A protein surface that mixes greasy side chains with lysines and arginines sets a binder a chemical problem: it has to cover the nonpolar patches without leaving charged or polar groups stranded away from water. The site here is such a mixture, spread over strands, loops and helices of a GIY-YIG nuclease family protein from a Betaproteobacteria bacterium. The binder is a nanobody. All structures and outcomes below come from computation, and none from experiment.

The target: MAHLSTRALAARARAAKRWYVYLILCRRGAIYTGIARNVAVRYAQHVAGTGARYTHANPPSCLLVKFACLNQSEASRMEAAIKRLAASDKRKLVDKTGATVRKLLFG

The starting nanobody: EVQLVESGGGLVQAGGSLRLSCAASGRTFDIYAMGWFRQAPGKERTFVARIFWDNGNTYYADSVKGRFTISRDNAKNTVYLQMNSLKPEDTAIYYCAADVFSGSGVLDDYWGQGTQVTVSS

A model of the two together, with the target as the first chain:
């Protein structure tokens, strides 16, 4: 373990427990929304065609953004809220910080 | 909390380069992500580039891919935006922003004052 302050160690422990909502740009402009603890691993599964039926049928072009959430419950709520948005509104989320997105969706 | 100070803006001819810096201070261990956004006159502020603290992954707007590079120095308190092959369309105020977790786990954001980049013909 690197020599880190107690505050830094606590921050790293909190980071390890976070869940994320992520948005994938798929072929023809469709946007897939999902949640994961490790977005890089999950995105790799989507690229490999083993992530979801949707992304198997609509291969990923890129990972647009991820937003940190406190826990799985918050990530699930945020995922649901994002899935209700039109594709153009989902794309506009890229232009915001995670904190601003959270405020917009949960208010 | 967290303070962000941008520098490095200025006037440059098309095809030229600039490097923007954003120095972060305060609760820097709680930063989740930092990024650059820009606002051209009469336009909405748009995303340019983002770097995540957990794994160092970077993301870019399509309009800047291949030309701009976001990076973080070893001190972990400064992020950079290296802007190459600048075009007049890159003219904007560039803002640094950070997403930061509070001690209670609430996510909040912090913004710098902005630095003007002007790319002349």
């Amino acid at each position: 373990m690197a020599h880190l302050s107690t505050r830094a160690l606590a921050a790293r422990a909190r980071a390890a427990k976070r869940w994320y909502v992520y948005l994938i740009l798929c072929r023809r402009g469709a946007i897939y929304t999902g949640i994961a603890r490790n977005v890089a691993v999950r995105y790799a599964q989507h690229v490999a065609g083993t992530g979801a039926r949707y992304t198997h049928a609509n291969p990923p072009s890129c990972l647009l953004v991820k937003f940190a959430c406190l826990n799985q419950s918050e990530a699930s709520r945020m995922e649901a809220a994002i899935k209700r948005l039109a594709a153009s509104d989902k794309r506009k989320l890229v232009d915001k910080t995670g904190a601003t997105v959270r405020k917009l969706l949960f208010g | 909390e967290v303070q962000l100070v941008e520098s490095g803006g200025g006037l440059v001819q098309a095809g030229g380069s600039l490097r923007l810096s954003c120095a972060a201070s305060g609760r820097t261990f709680d930063i989740y992500a930092m990024g650059w956004f820009r606002q051209a006159p009469g336009k909405e502020r748009t995303f340019v580039a983002r770097i995540f603290w957990d794994n160092g992954n970077t993301y870019y707007a399509d309009s800047v891919k291949g030309r701009f590079t976001i990076s973080r120095d070893n001190a972990k308190n400064t992020v950079y935006l290296q802007m190459n092959s600048l075009k007049p369309e890159d003219t904007a105020i560039y803002y640094c922003a950070a997403d930061v977790f509070s001690g209670s786990g609430v996510l909040d954001d912090y913004w710098g004052q902005g630095t003007q980049v002007t790319v002349s013909s």

Numbering runs sequentially along each chain, with no antibody scheme, and substitutions always refer to the nanobody. Each candidate is built from the running best, which begins as the starting design.

Against the target, the D99->S variant is predicted to perform far worse than the running best. In CDR3, D99 lies against the target's T97 and G98 and hydrogen bonds to the backbone of G98 and A99. With serine, no reliable binding pose emerges. A short, neutral side chain probably cannot replace the carboxylate at this turn.

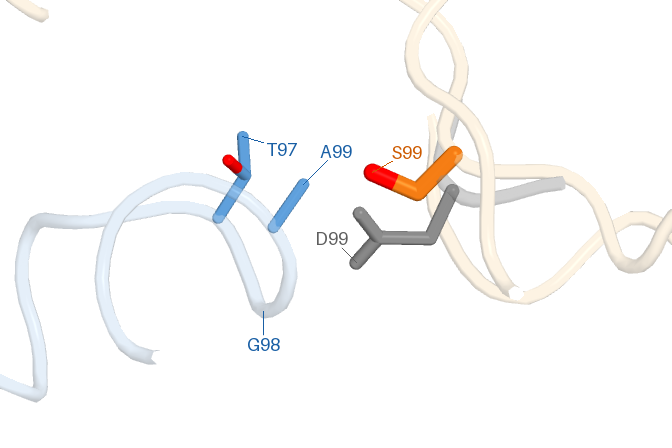
D99->S beside the target's T97, G98 and A99, with the old side chain in gray, the new one in orange and target residues in blue. Only one of the repeated predictions is pictured each time, with dashes for its possible hydrogen bonds; the description keeps to bonds found in a majority of the models.

The modelled interaction between the target and the A97->P variant benefits. Alanine at this CDR3 position only grazes the target's T97, whereas proline rests against it. The ring plausibly fills a small gap and stiffens the base of the loop. Elsewhere, the binder's F29 and F101 pick up the target's A11 and C69. This becomes the running best.

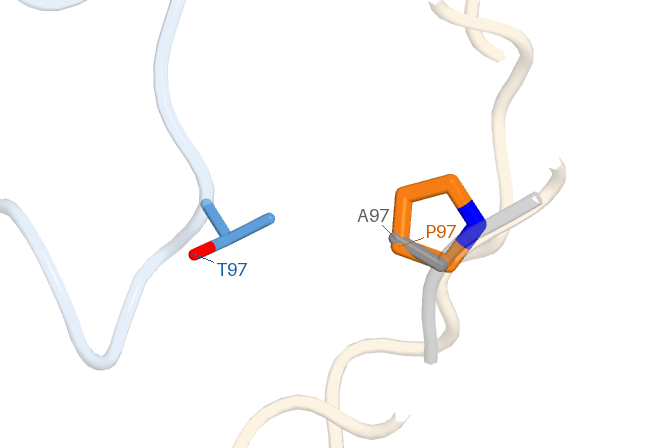
A97->P beside the target's T97.

As for N55->D, the binder is expected to end up binding better. N55 in CDR2 merely brushes the target's A40, but aspartate forms a salt bridge with the target's K66, already a partner of the binder's D54. Extra negative charge around that lysine is the likely gain, and it comes even as the new A11 and C69 contacts fade. The substitution is carried forward.

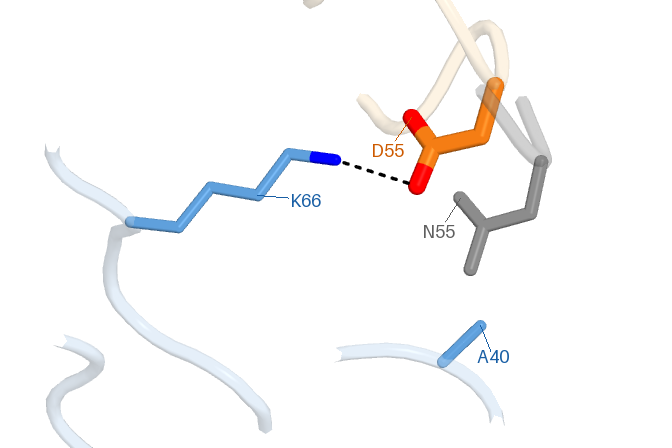
N55->D with the target's A40 and K66.

Once D109->F is adopted, the binder is predicted to hold the target far more loosely, and cannot be placed with confidence. D109 in CDR3 hydrogen bonds to the target's T97 and touches A99. Phenylalanine cannot make that bond, and its bulk may also crowd the target's loop.

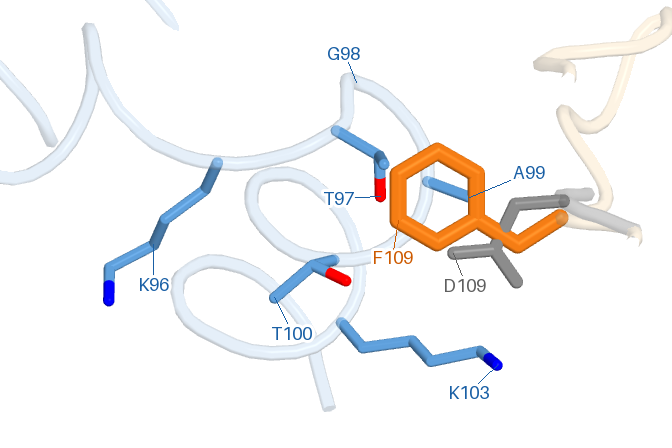
D109->F laid onto the earlier design's pose, near the target's T97, A99 and T100.

Next is F29->Y, which the prediction can hardly distinguish from the running best. Either ring at this CDR1 position leans on the target's R7 and A8. The added hydroxyl finds no partner, so it seems to contribute little. F29 stays.

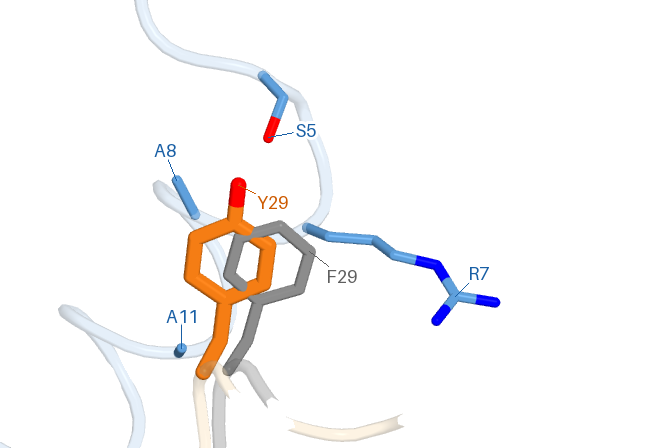
F29->Y beside the target's R7 and A8.

The Y59->F variant is computed to perform worse than the running best. Y59 in CDR2 touches the target's L64 and V94, while phenylalanine lies along the strand from L63 to K66. Meanwhile the binder's Y32 loses the target's Y20 and K66, including a hydrogen bond to the K66 backbone. Those losses may outweigh the wider contact at position 59.

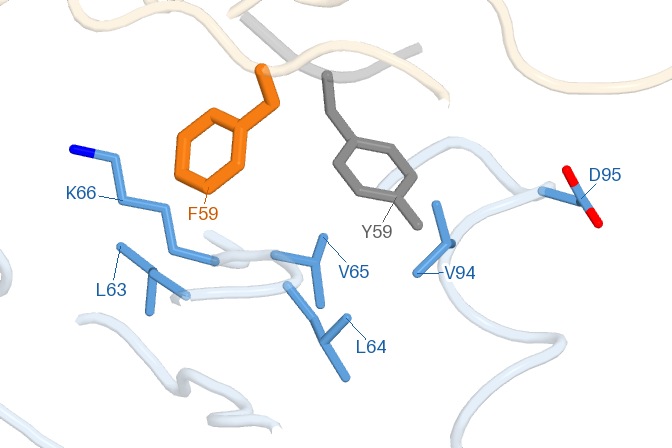
Y59->F with the target's L63 to K66 and V94.

With F52->I/D54->S/D55->S/G105->T, the predicted interaction suffers badly, and no trustworthy pose remains. In CDR2, the ring lying against the target's V65 and K66 is gone, as are the acids paired with K66. In CDR3, threonine replaces a glycine that scarcely reached the target's L70. Stripping K66 of its partners is a plausible cause, but no substitution is isolated.

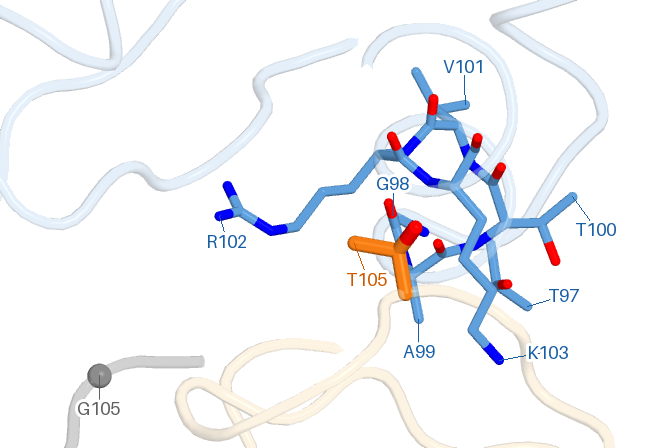
G105->T laid onto the earlier design's pose, with the target's T97 to K103.

As for F52->I/G105->R/L107->F/D108->N, the binder is expected to bind far worse. I52 keeps the target's K66 but loses V65. In CDR3, F107 trades the target's G98 and A99 for C69 and R102, while R105 and N108 stay at the fringe. The binder's F29 also leaves the target's R7 and A8. The blame cannot be assigned to any one change.

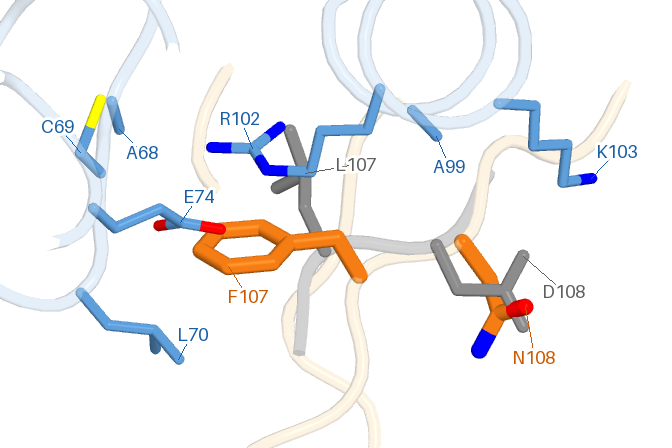
L107->F/D108->N with the target's C69, A99, R102 and K103.

Once Y32->F/F52->Y/Y59->T/D99->E is adopted, the binder is predicted to grip the target more tightly. F32 in CDR1 still lies against the target's Y20, K66 and A68 but gives up its hydrogen bond to the K66 backbone. Y52 now makes such a bond, so the job effectively passes from CDR1 to CDR2. T59 keeps the target's L64, and E99 keeps T97 and the bond to the G98 backbone.

The binder's V106 also reaches the target's L70, while F29 leaves R7 and A8, and D30 loses its salt bridge to the target's R14. The credit belongs to the set, which becomes the running best.

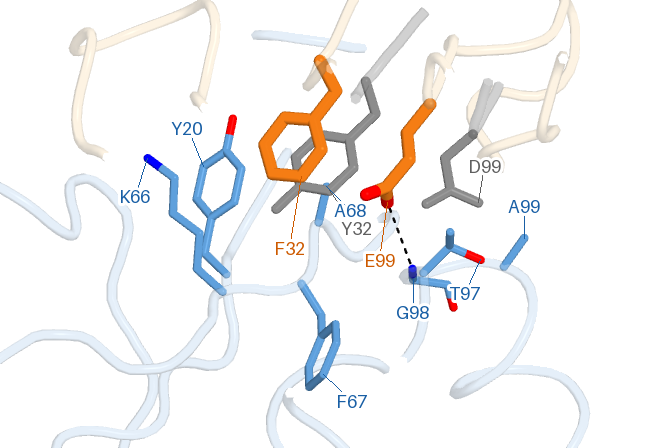
Y32->F/D99->E with the target's Y20, K66, A68, T97 and G98.

Next is D54->M, probably far looser than the running best in the model. Methionine gives up the salt bridge to the target's K66 and touches R12 instead. The binder's F29 and D30 regain their old contacts without rescuing it. This suggests that D55 alone is not enough for the lysine.

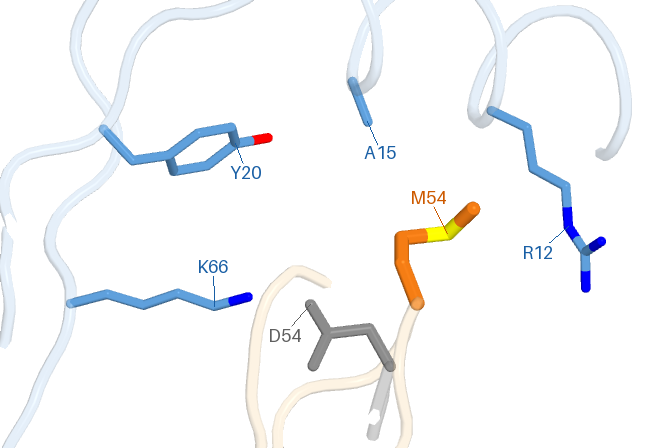
D54->M with the target's R12 and K66.

Against the target, the Y52->W variant is predicted to perform far worse. Tryptophan covers the target's V65 and K66, but the hydrogen bond to the K66 backbone disappears. With F32 unable to supply that bond, a larger ring appears to be a poor trade for a well-placed hydroxyl.

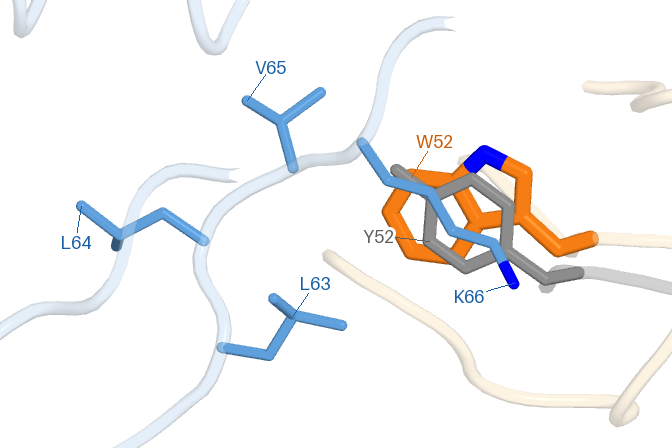
Y52->W beside the target's V65 and K66.

The computed interaction with the G105->Y variant suffers. Glycine hardly meets the target's R14 and L70, whereas tyrosine settles against L70, and the framework's F47 gains the target's V94. These added contacts do not explain the decline; perhaps CDR3 needs glycine's flexibility here.

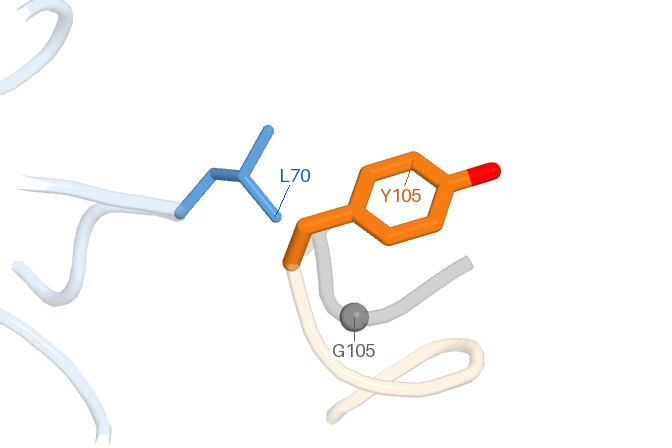
G105->Y by the target's L70, with the old binder laid onto the new pose.

As for Y52->S/D54->E/N57->R/S104->P, the binder is expected to fare far worse, with no dependable pose. Serine removes the ring and hydroxyl that engaged the target's K66, and glutamate lengthens an acid paired with it. N57 and S104 were only marginally involved, though arginine adds positive charge to CDR2 and proline constrains CDR3. Their separate effects are unknown.

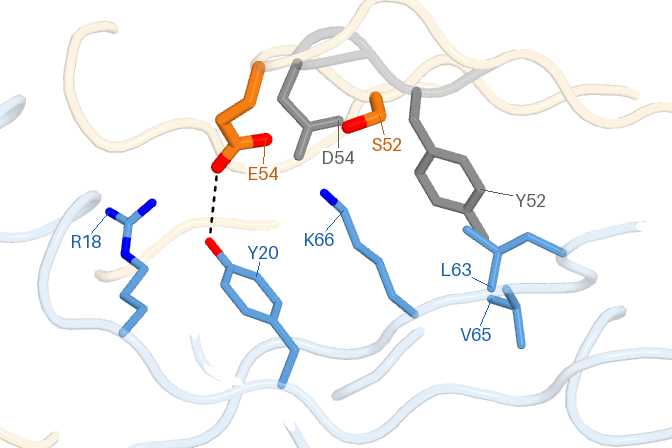
D54->E/Y52->S with the target's Y20, V65 and K66.

Once Y52->E is adopted, the modelled binder holds the target far more loosely. Another acid near the target's K66 might seem attractive, but glutamate only touches it, with neither a salt bridge nor the backbone hydrogen bond. The pose shifts, and the binder's F32 loses the target's Y20 and K66. Charge apparently cannot stand in for tyrosine's shape and reach.

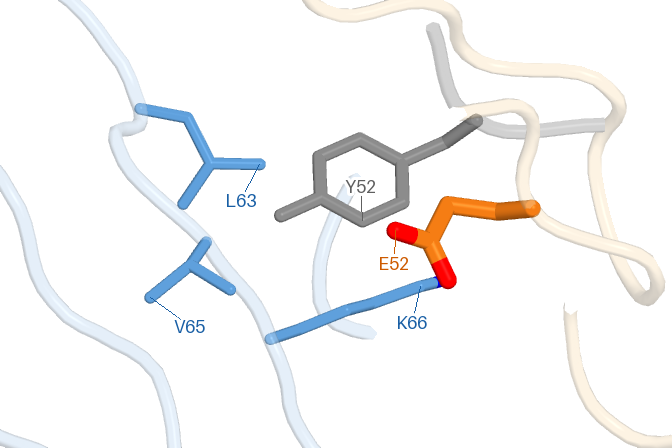
Y52->E beside the target's V65 and K66.

Next is D55->N/T59->Y/V106->G/D109->E, predicted to be looser than the running best. N55 forfeits its salt bridge to the target's K66, and G106 largely lets go of L70. Y59 regains the target's V94, and E109 preserves the hydrogen bond to T97. The binder's R50 also swaps a backbone partner, the target's K96 for L64. The loss at position 55 fits the earlier gain from aspartate, though it is not isolated here.

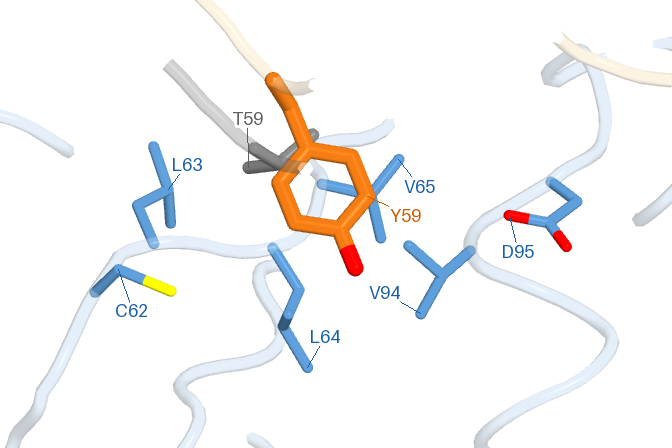
T59->Y with the target's L63, L64 and V94.

The Y52->K variant is computed to perform far worse than the running best, and finds no convincing pose. It removes the tyrosine bonded to the target's K66 backbone and puts a flexible positive charge beside that lysine, where repulsion is likely.

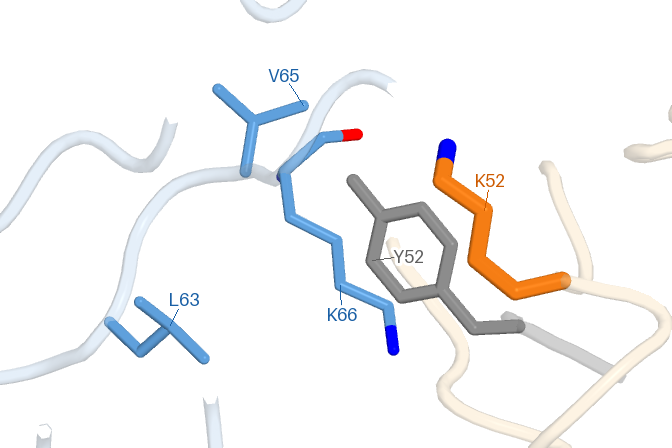
Y52->K near the target's V65 and K66.

With R50->Y/Y52->R/D54->T/V106->I, the predicted interaction suffers severely, and the complex cannot be modelled reliably. R50 in CDR2 had hydrogen bonded to the backbone of the target's V94 and K96, and V106 had touched L70. Losing Y52 or D54 was already costly in single substitutions, so this result says little about positions 50 and 106.

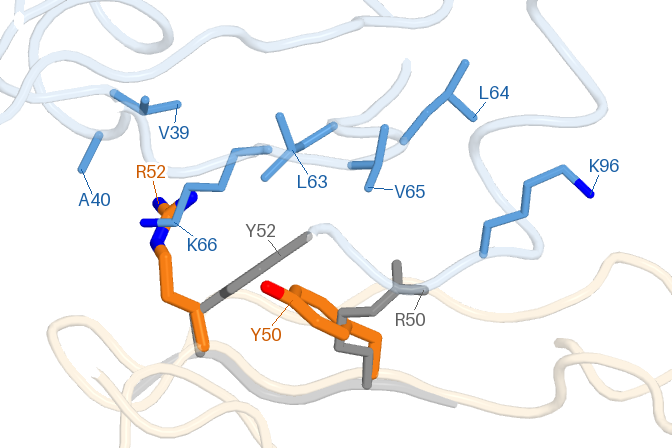
Y52->R/R50->Y laid onto the earlier design's pose, with the target's L64, K66 and K96.

The best design overall carries Y32->F/F52->Y/N55->D/Y59->T/A97->P/D99->E. It is predicted to bind far better than the start, with a confidently modelled interface.

Its sequence: EVQLVESGGGLVQAGGSLRLSCAASGRTFDIFAMGWFRQAPGKERTFVARIYWDDGNTTYADSVKGRFTISRDNAKNTVYLQMNSLKPEDTAIYYCPAEVFSGSGVLDDYWGQGTQVTVSS

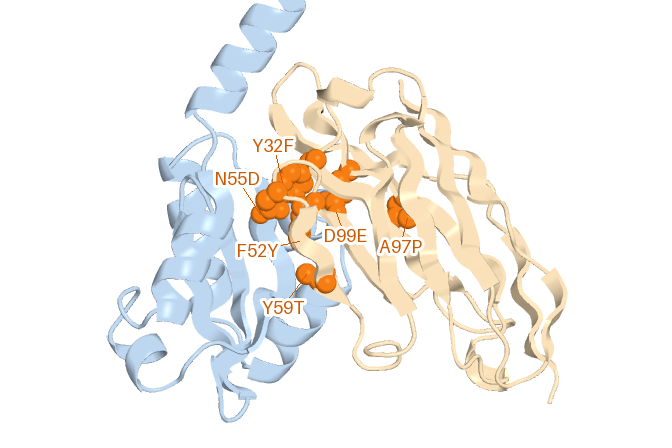
The final complex, with the target in pale blue, the binder in pale orange and side chains that differ from the start as orange spheres.

The predictions favor a binder that surrounds the target's K66: aspartates at binder positions 54 and 55 for its charge, tyrosine at 52 for its backbone, and an aromatic ring at 32 against it and the neighboring Y20 and A68. They also favor holding the target's turn around T97 and G98, with proline at 97 and hydrogen-bonding acids at 99 and 109. The binder's R50 bonds to nearby target backbone, though it is never varied alone, and position 29 accepts either phenylalanine or tyrosine.

The predictions disfavor tryptophan or a charged residue in place of Y52, methionine at 54, serine at 99 and phenylalanine at 109. Phenylalanine at 59 and tyrosine at 105 also lose ground despite touching more of the target. At this site, the models reward well-placed charges and hydrogen bonds over added bulk.